# Side-chain replacements in a minibinder against a bacterial CoA-binding protein

A surface that mixes small aliphatic side chains with amides and charges of both signs poses a chemical problem: a binder must cover the nonpolar atoms without depriving polar groups of partners. This site, on a bacterial CoA-binding domain-containing protein, is such a surface.

Target sequence: MIELAERLLTEHRTIAVVGLSTNPEKAAHSVPAAMRAAGFHVLGVHPSATELLGEPAYRTLAEIPEPIGIVNVFRPAAEAPEIARQAVAIGAKALWLQQGIVSPEARRIAEEGGLDYVEDQCMAVVRALSGARKN

Starting 88-residue minibinder: QENLERKYRKFRELVRRLRERFEEKKAEKEKKGKKVNLEVTDFDFILNRFAEGRRRIKNEGADASSFYRQMRQTSEMMRKVFRREFLQ

Backbone model:
Amino acid sequence: MIELAERLLTEHRTIAVVGLSTNPEKAAHSVPAAMRAAGFHVLGVHPSATELLGEPAYRTLAEIPEPIGIVNVFRPAAEAPEIARQAVAIGAKALWLQQGIVSPEARRIAEEGGLDYVEDQCMAVVRALSGARKN
Amino acid sequence: QENLERKYRKFRELVRRLRERFEEKKAEKEKKGKKVNLEVTDFDFILNRFAEGRRRIKNEGADASSFYRQMRQTSEMMRKVFRREFLQ
Repeated sequence: MIELAERLLTEHRTIAVVGLSTNPEKAAHSVPAAMRAAGFHVLGVHPSATELLGEPAYRTLAEIPEPIGIVNVFRPAAEAPEIARQAVAIGAKALWLQQGIVSPEARRIAEEGGLDYVEDQCMAVVRALSGARKN
Repeated sequence: QENLERKYRKFRELVRRLRERFEEKKAEKEKKGKKVNLEVTDFDFILNRFAEGRRRIKNEGADASSFYRQMRQTSEMMRKVFRREFLQ
């Protein structure tokens, strides 16, 4: 599991963050910000925000106009299966549920759809411990 | 609570100890012309993140079970990374 998470950060530059927050005290903000600071290409998905981390925000994964390596999820576990279906539909390479988020159904959907899957793990922590950088 | 404080202190001490050893071992590898991806700031990031997690449990009632799991997982990963990079 940890080795897969490290490999995903080595292999992918572009991360779509579902549930990115504008509140800097939330993990849903600080984790994406840390990834961007390390040179990853971070795109936010939020139902009402128009700009996140200095980039245009998208309302849905489907609206993102470029290939996505990792879909990183900061939404309640009950929403994870639908987000997994959307990640499969857009051809993402991996689905990553943030620390504290576990969904057996999202795992099944992602893996059956050919995605690598990580859950209950903070991406910023894995980045730090692996030293992964894109800048 | 006292269990949280004890586990957090042990975790923090581990990270600080590995950071110190990392500084020694990084200098040795760099003298031999080998790249080391880890930076001192990576250890500081870990310390700060878990300090914030602890604060949120104490002050905001955040879920402690996930925090304990994250500390254990991070400790295991740090030891593995250190052995892989510096003790082989």

All structures and changes in binding described here are computational predictions, not experimental observations. Each design is made from, and compared with, the incumbent, the best design so far. Replacements are always in the binder, and their contact partners belong to the target.

## Asp42 to Asn and Val81 to Ile

This design is expected to be a weaker binder. In helix 2, Asp42 forms salt bridges with target Arg127 and Arg133, which neutral Asn cannot keep. That loss may outweigh a new hydrogen bond to the Ala128 backbone and the packing of Ile81 against target Ile2 and Leu129.

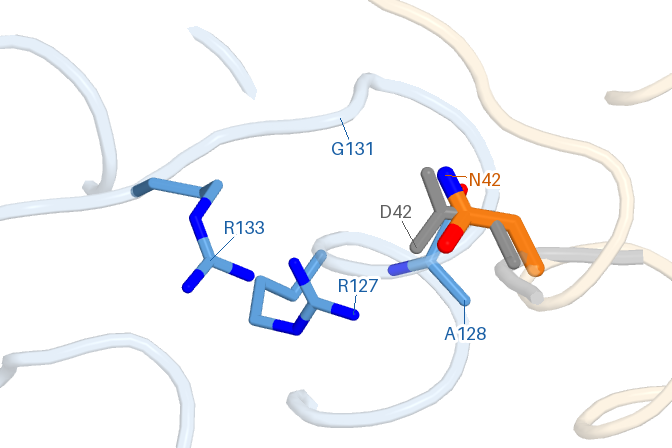
Asp42 (gray) to Asn (orange), with target Arg127, Ala128 and Arg133 (blue). Only one of the repeated predictions is pictured each time, with dashes for its possible hydrogen bonds; the description keeps to bonds found in a majority of the models.

## Arg69 to Tyr and Gln70 to Ser

These helix 3 replacements are expected to give a weaker binder. Ser70 gains hydrogen bonds to target Asp120, but Tyr69 gives up the salt bridge to it, and the binder shifts. The charge pair is plausibly worth more.

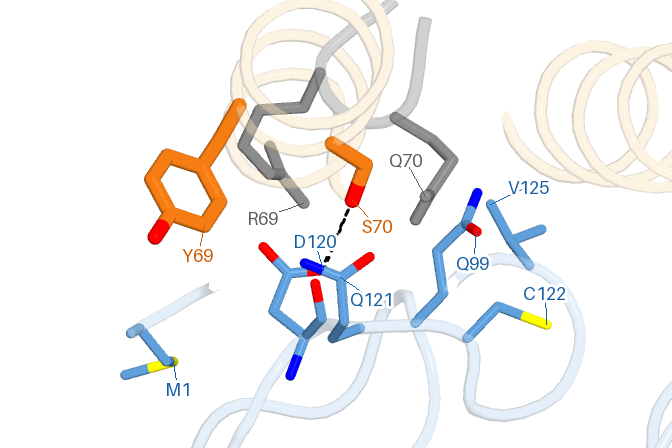
Arg69 to Tyr and Gln70 to Ser, near target Gln99 and Asp120.

## Ser66 to Tyr and Arg84 to Met

A much weaker binder is expected, and no reliable complex emerges. In helix 3, Ser66 lies beside target Gly100 and Asp120, where a ring may not fit. Met84 also cannot reproduce arginine's salt bridge to Glu6.

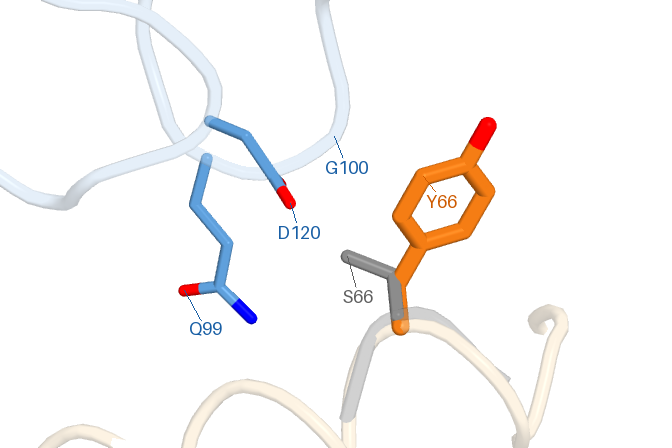
Ser66 to Tyr, superposed on the incumbent's pose, near target Gln99, Gly100 and Asp120.

## Leu38 to Thr and Asp42 to Glu

The expectation is a weaker binder. Loop residue 38 trades packing against target Leu129 for a hydrogen bond to its backbone. The longer Glu42 pairs with Arg127 but no longer with Arg133.

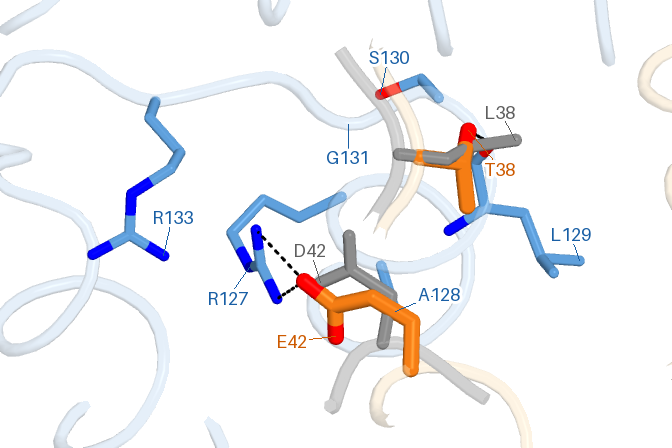
Leu38 to Thr and Asp42 to Glu, near target Arg127, Leu129 and Arg133.

## Glu39 to Asp, Ser66 to Tyr, Lys80 to His and Arg84 to His

This design is expected to be a far weaker binder and cannot be placed with confidence. Mostly neutral histidines probably substitute poorly for Lys80 and Arg84, which pair with target Glu3 and Glu6. Tyr66 may again cause crowding.

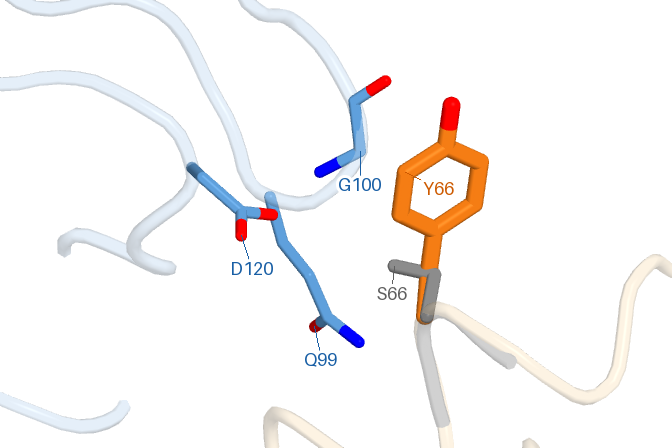
Ser66 to Tyr, overlaid on the incumbent's pose, beside target Gln99, Gly100 and Asp120.

## Leu38 to Ala and Ile46 to Val

Shortening both side chains is expected to yield a weaker binder. Ala38 no longer reaches target Leu129, while Val46, in helix 2, keeps Leu129 but releases Val125 and Ala128. Less nonpolar surface is probably buried.

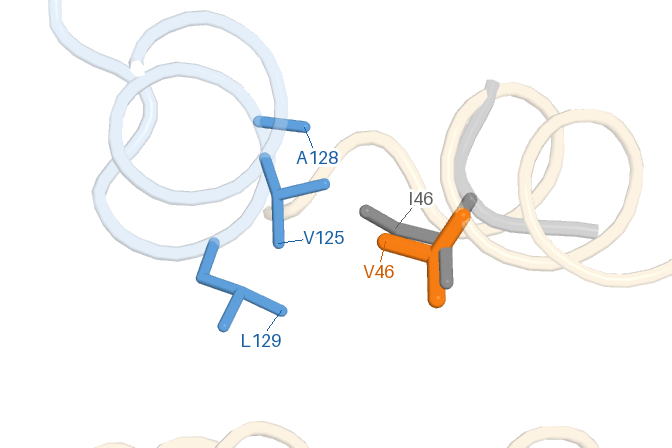
Ile46 to Val, with target Val125, Ala128 and Leu129.

## Asp42 to Tyr and Arg55 to Asn

A weaker binder is expected. Tyr42 exchanges both salt bridges for packing against target Val125, Ala128 and Leu129, and the binder moves. Position 55, also in helix 2, has no lasting contact in either form, making Tyr42 the likelier cause.

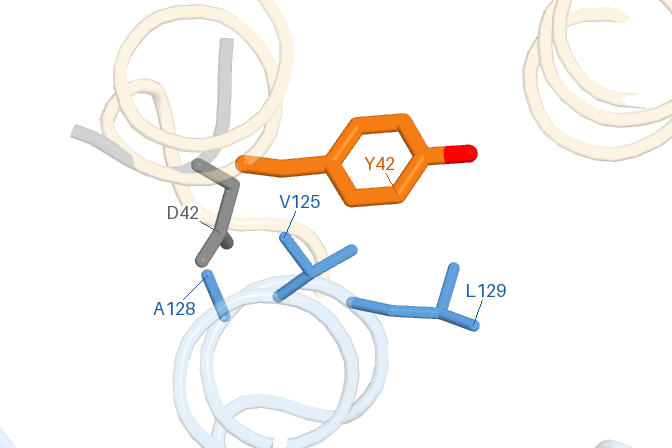
Asp42 to Tyr near target Val125, Ala128 and Leu129, with the incumbent superposed on the new pose.

## Glu39 to Met, Ile46 to Ala, Gln70 to Asp and Gln73 to Met

Together these are expected to make a much weaker binder. Without a dependable complex, reasons are tentative: Ala46 removes carbon that covers target Leu129, and Asp70 may repel target Asp120.

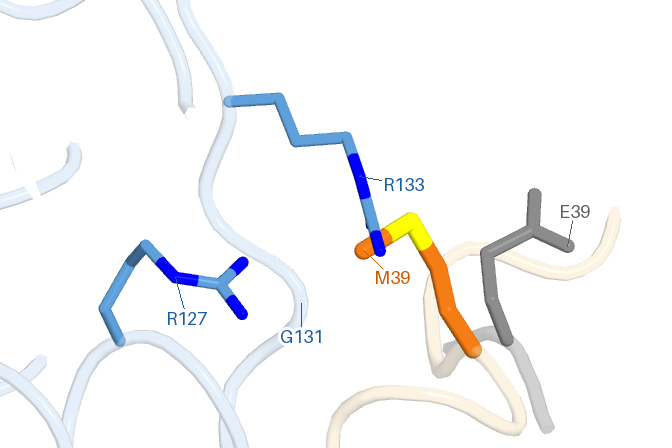
Glu39 to Met, superposed on the incumbent's pose, near target Arg127, Gly131 and Arg133.

## Glu39 to Arg and Ile46 to Val

This design is expected to be a stronger binder and becomes the incumbent. The contacts do not explain why. In the loop, Arg39 still rests against target Arg133, now with like charges adjacent, and Val46 retains only the Leu129 contact.

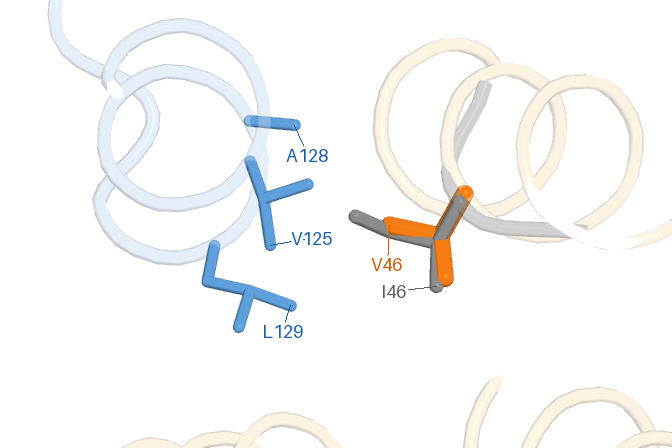
Ile46 to Val, beside target Val125, Ala128 and Leu129.

## Phe45 to Ile, Arg49 to Thr, Gln70 to Tyr and Gln73 to His

A far weaker binder is expected. In helix 2, Ile45 reaches only target Ala124, whereas the phenyl ring also covers Ala34 and Ala128. In helix 3, Tyr70 loses packing against Gln99 and His73 loses a hydrogen bond to Asp120. The binder shifts, and new contacts from Thr49 apparently do not compensate.

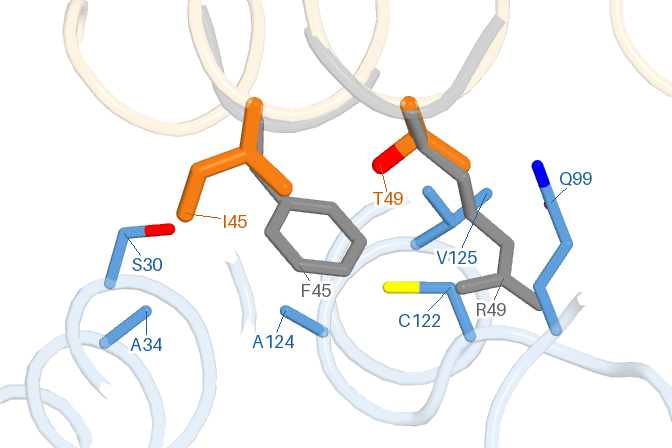
Phe45 to Ile and Arg49 to Thr near target Gln99, Ala124 and Val125, with the incumbent superposed on the new pose.

## Gln70 to Asn and Val81 to Ala

This pair is expected to produce a weaker binder. Asn70 adds a hydrogen bond to target Asp120, and Ala81, in helix 3, only grazes Leu129. The cost may lie in the binder's loop, which loses contacts with Leu129 and Arg133.

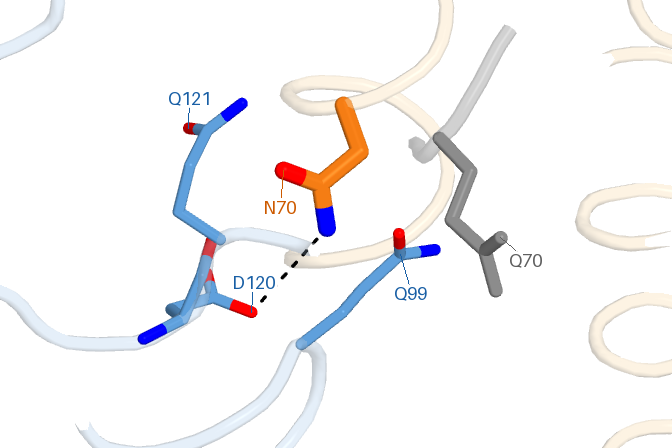
Gln70 to Asn, with target Gln99, Asp120 and Gln121.

## Arg49 to Tyr, Gln73 to Leu, Ser75 to Thr and Met77 to Leu

A stronger binder is expected, and all four replacements carry forward. Where Arg49 only lies against target Cys122, Tyr49 covers Gln99, Cys122 and Val125 and hydrogen-bonds to Gln98 and Gln99. A ring with a polar tip seems suited to this boundary between nonpolar and polar surface, although its contribution is not isolated.

In helix 3, Leu73 gives up a hydrogen bond to target Asp120, Thr75 makes no lasting contact, and Leu77 keeps Ile2 and Leu129 covered. The binder's unchanged Ser66 gains hydrogen bonds to Asp120 and the Gly100 backbone.

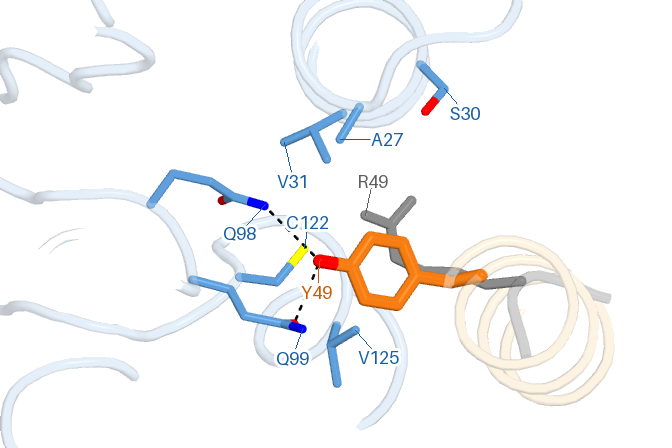
Arg49 to Tyr, with target Gln98, Gln99, Cys122 and Val125.

## Leu38 to Val, Phe45 to Trp, Ser66 to Leu and Arg69 to Phe

The result is expected to be a much weaker binder. Trp45 touches more of the target, but Val38 withdraws from Leu129. Leu66 and Phe69 lose their polar bonds to target Asp120, probably leaving its carboxylate poorly satisfied.

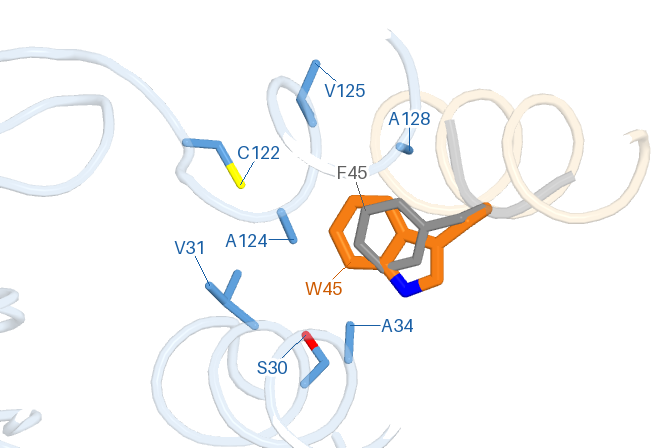
Phe45 to Trp, with target Val31, Ala34, Ala124 and Val125.

## Phe43 to Lys and Lys80 to Leu

Here the expectation is a far weaker binder. Leu80 forfeits salt bridges to target Glu3 and Glu6, a plausible cause. Position 43, in helix 2, has no persistent contact either way, though an effect on the binder's fold is possible.

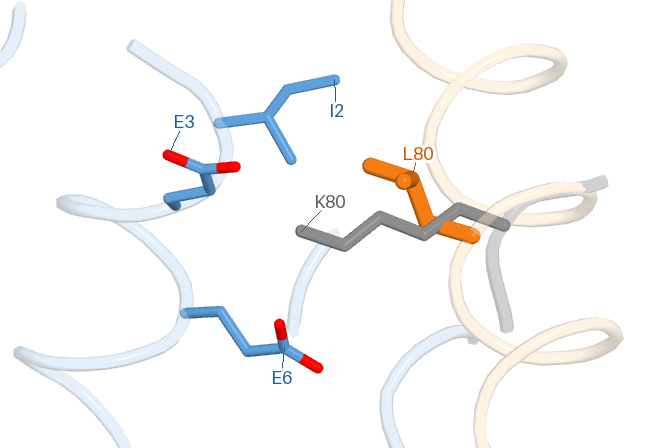
Lys80 to Leu, with target Ile2, Glu3 and Glu6.

## Asn37 to Lys and Gln70 to Asn

This design is expected to be a stronger binder and replaces the incumbent. In the loop, Lys37 settles against target Gly131, which Asn37 only brushes. Asn70 exchanges hydrogen bonds to Gln121 and the Cys122 backbone for one to the Asp120 side chain. Because Asn70 also appears in a design predicted to be weaker, any benefit may depend on context or come from Lys37.

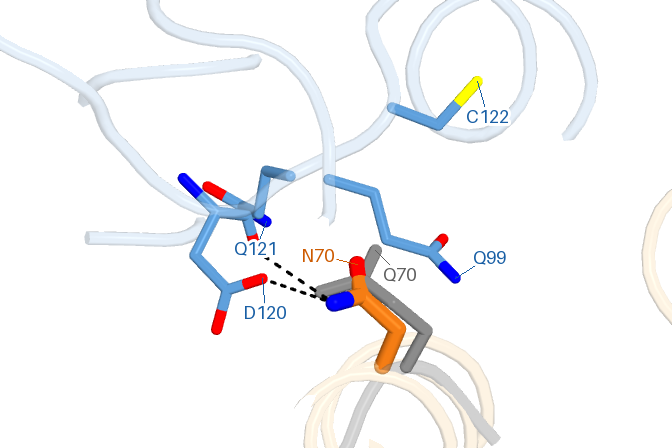
Gln70 to Asn, beside target Gln99, Asp120, Gln121 and Cys122.

## Arg39 to Tyr, Phe43 to Gln, Leu73 to Lys and Lys80 to Glu

A much weaker binder is expected. Lys73 gains a salt bridge to target Asp120 but loses leucine's packing against Ile2 and Gln121, and Tyr39 leaves Arg133. Glu80 cannot pair with target Glu3 and Glu6, again suggesting that this acidic patch needs a positive partner.

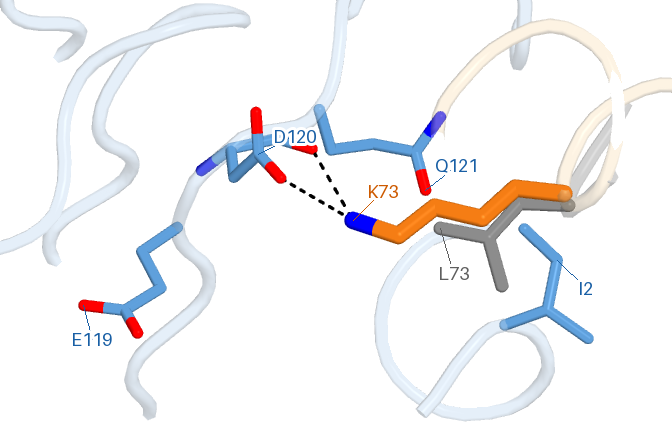
Leu73 to Lys, with target Ile2, Asp120 and Gln121.

## Arg39 to Lys, Tyr49 to Lys, Arg69 to Met and Leu77 to Phe

These replacements are expected to give a far weaker binder. Lys49 loses the hydrogen bonds to target Gln98 and Gln99, and Met69 loses the Asp120 salt bridge. Phe77 keeps leucine's contacts and adds Ser130, so the polar losses are the likelier explanation.

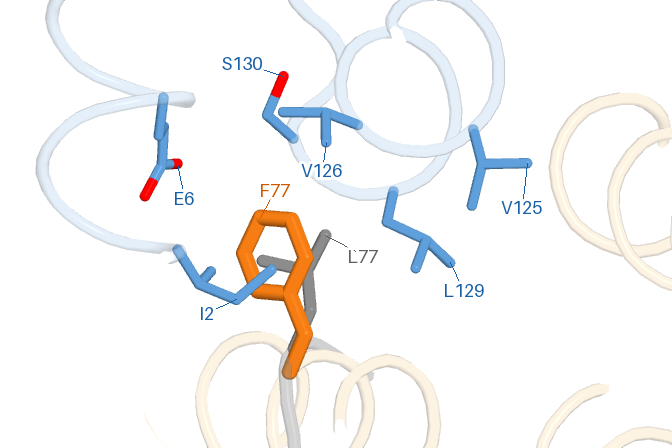
Leu77 to Phe, with target Ile2, Glu6, Val126 and Leu129.

## The final design

The best design carries Asn37 to Lys, Glu39 to Arg, Ile46 to Val, Arg49 to Tyr, Gln70 to Asn, Gln73 to Leu, Ser75 to Thr and Met77 to Leu. It is expected to be a much stronger binder than the starting design, and its interface is modelled with confidence.

Final sequence: QENLERKYRKFRELVRRLRERFEEKKAEKEKKGKKVKLRVTDFDFVLNYFAEGRRRIKNEGADASSFYRNMRLTTELMRKVFRREFLQ

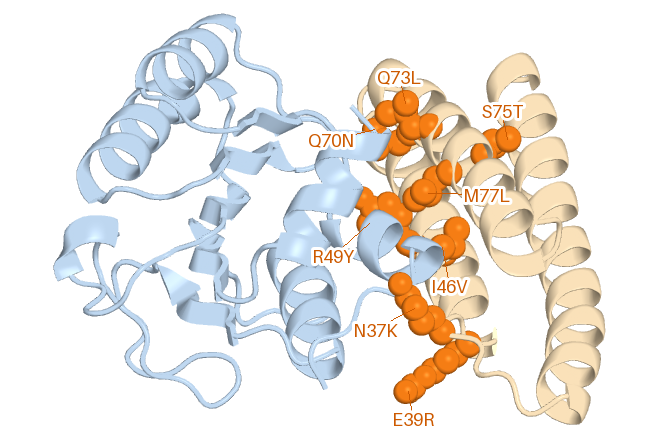
The final complex, with the target pale blue, the binder pale orange and replaced side chains as orange spheres.

## What this target wants from a binder

The predictions favor a nonpolar center: binder Leu38, Val46, Leu77, Met78 and Val81 surround target Leu129, while binder Phe45 and Phe50 cover Val125. At its border, Tyr49 combines ring packing with hydrogen bonds to the target's glutamines.

Around this center, they favor matched polar partners. Binder Ser66, Arg69 and Asn70 engage target Asp120, binder Lys80 and Arg84 meet the acidic Glu3 and Glu6 patch, and binder Asp42 pairs with Arg127.

They disfavor bulk at binder position 66, loss of positive charge at 69, 80 or 84, smaller side chains at 38, and replacement of Asp42 or Phe45. Because every design combines replacements, these single-position preferences remain inferences.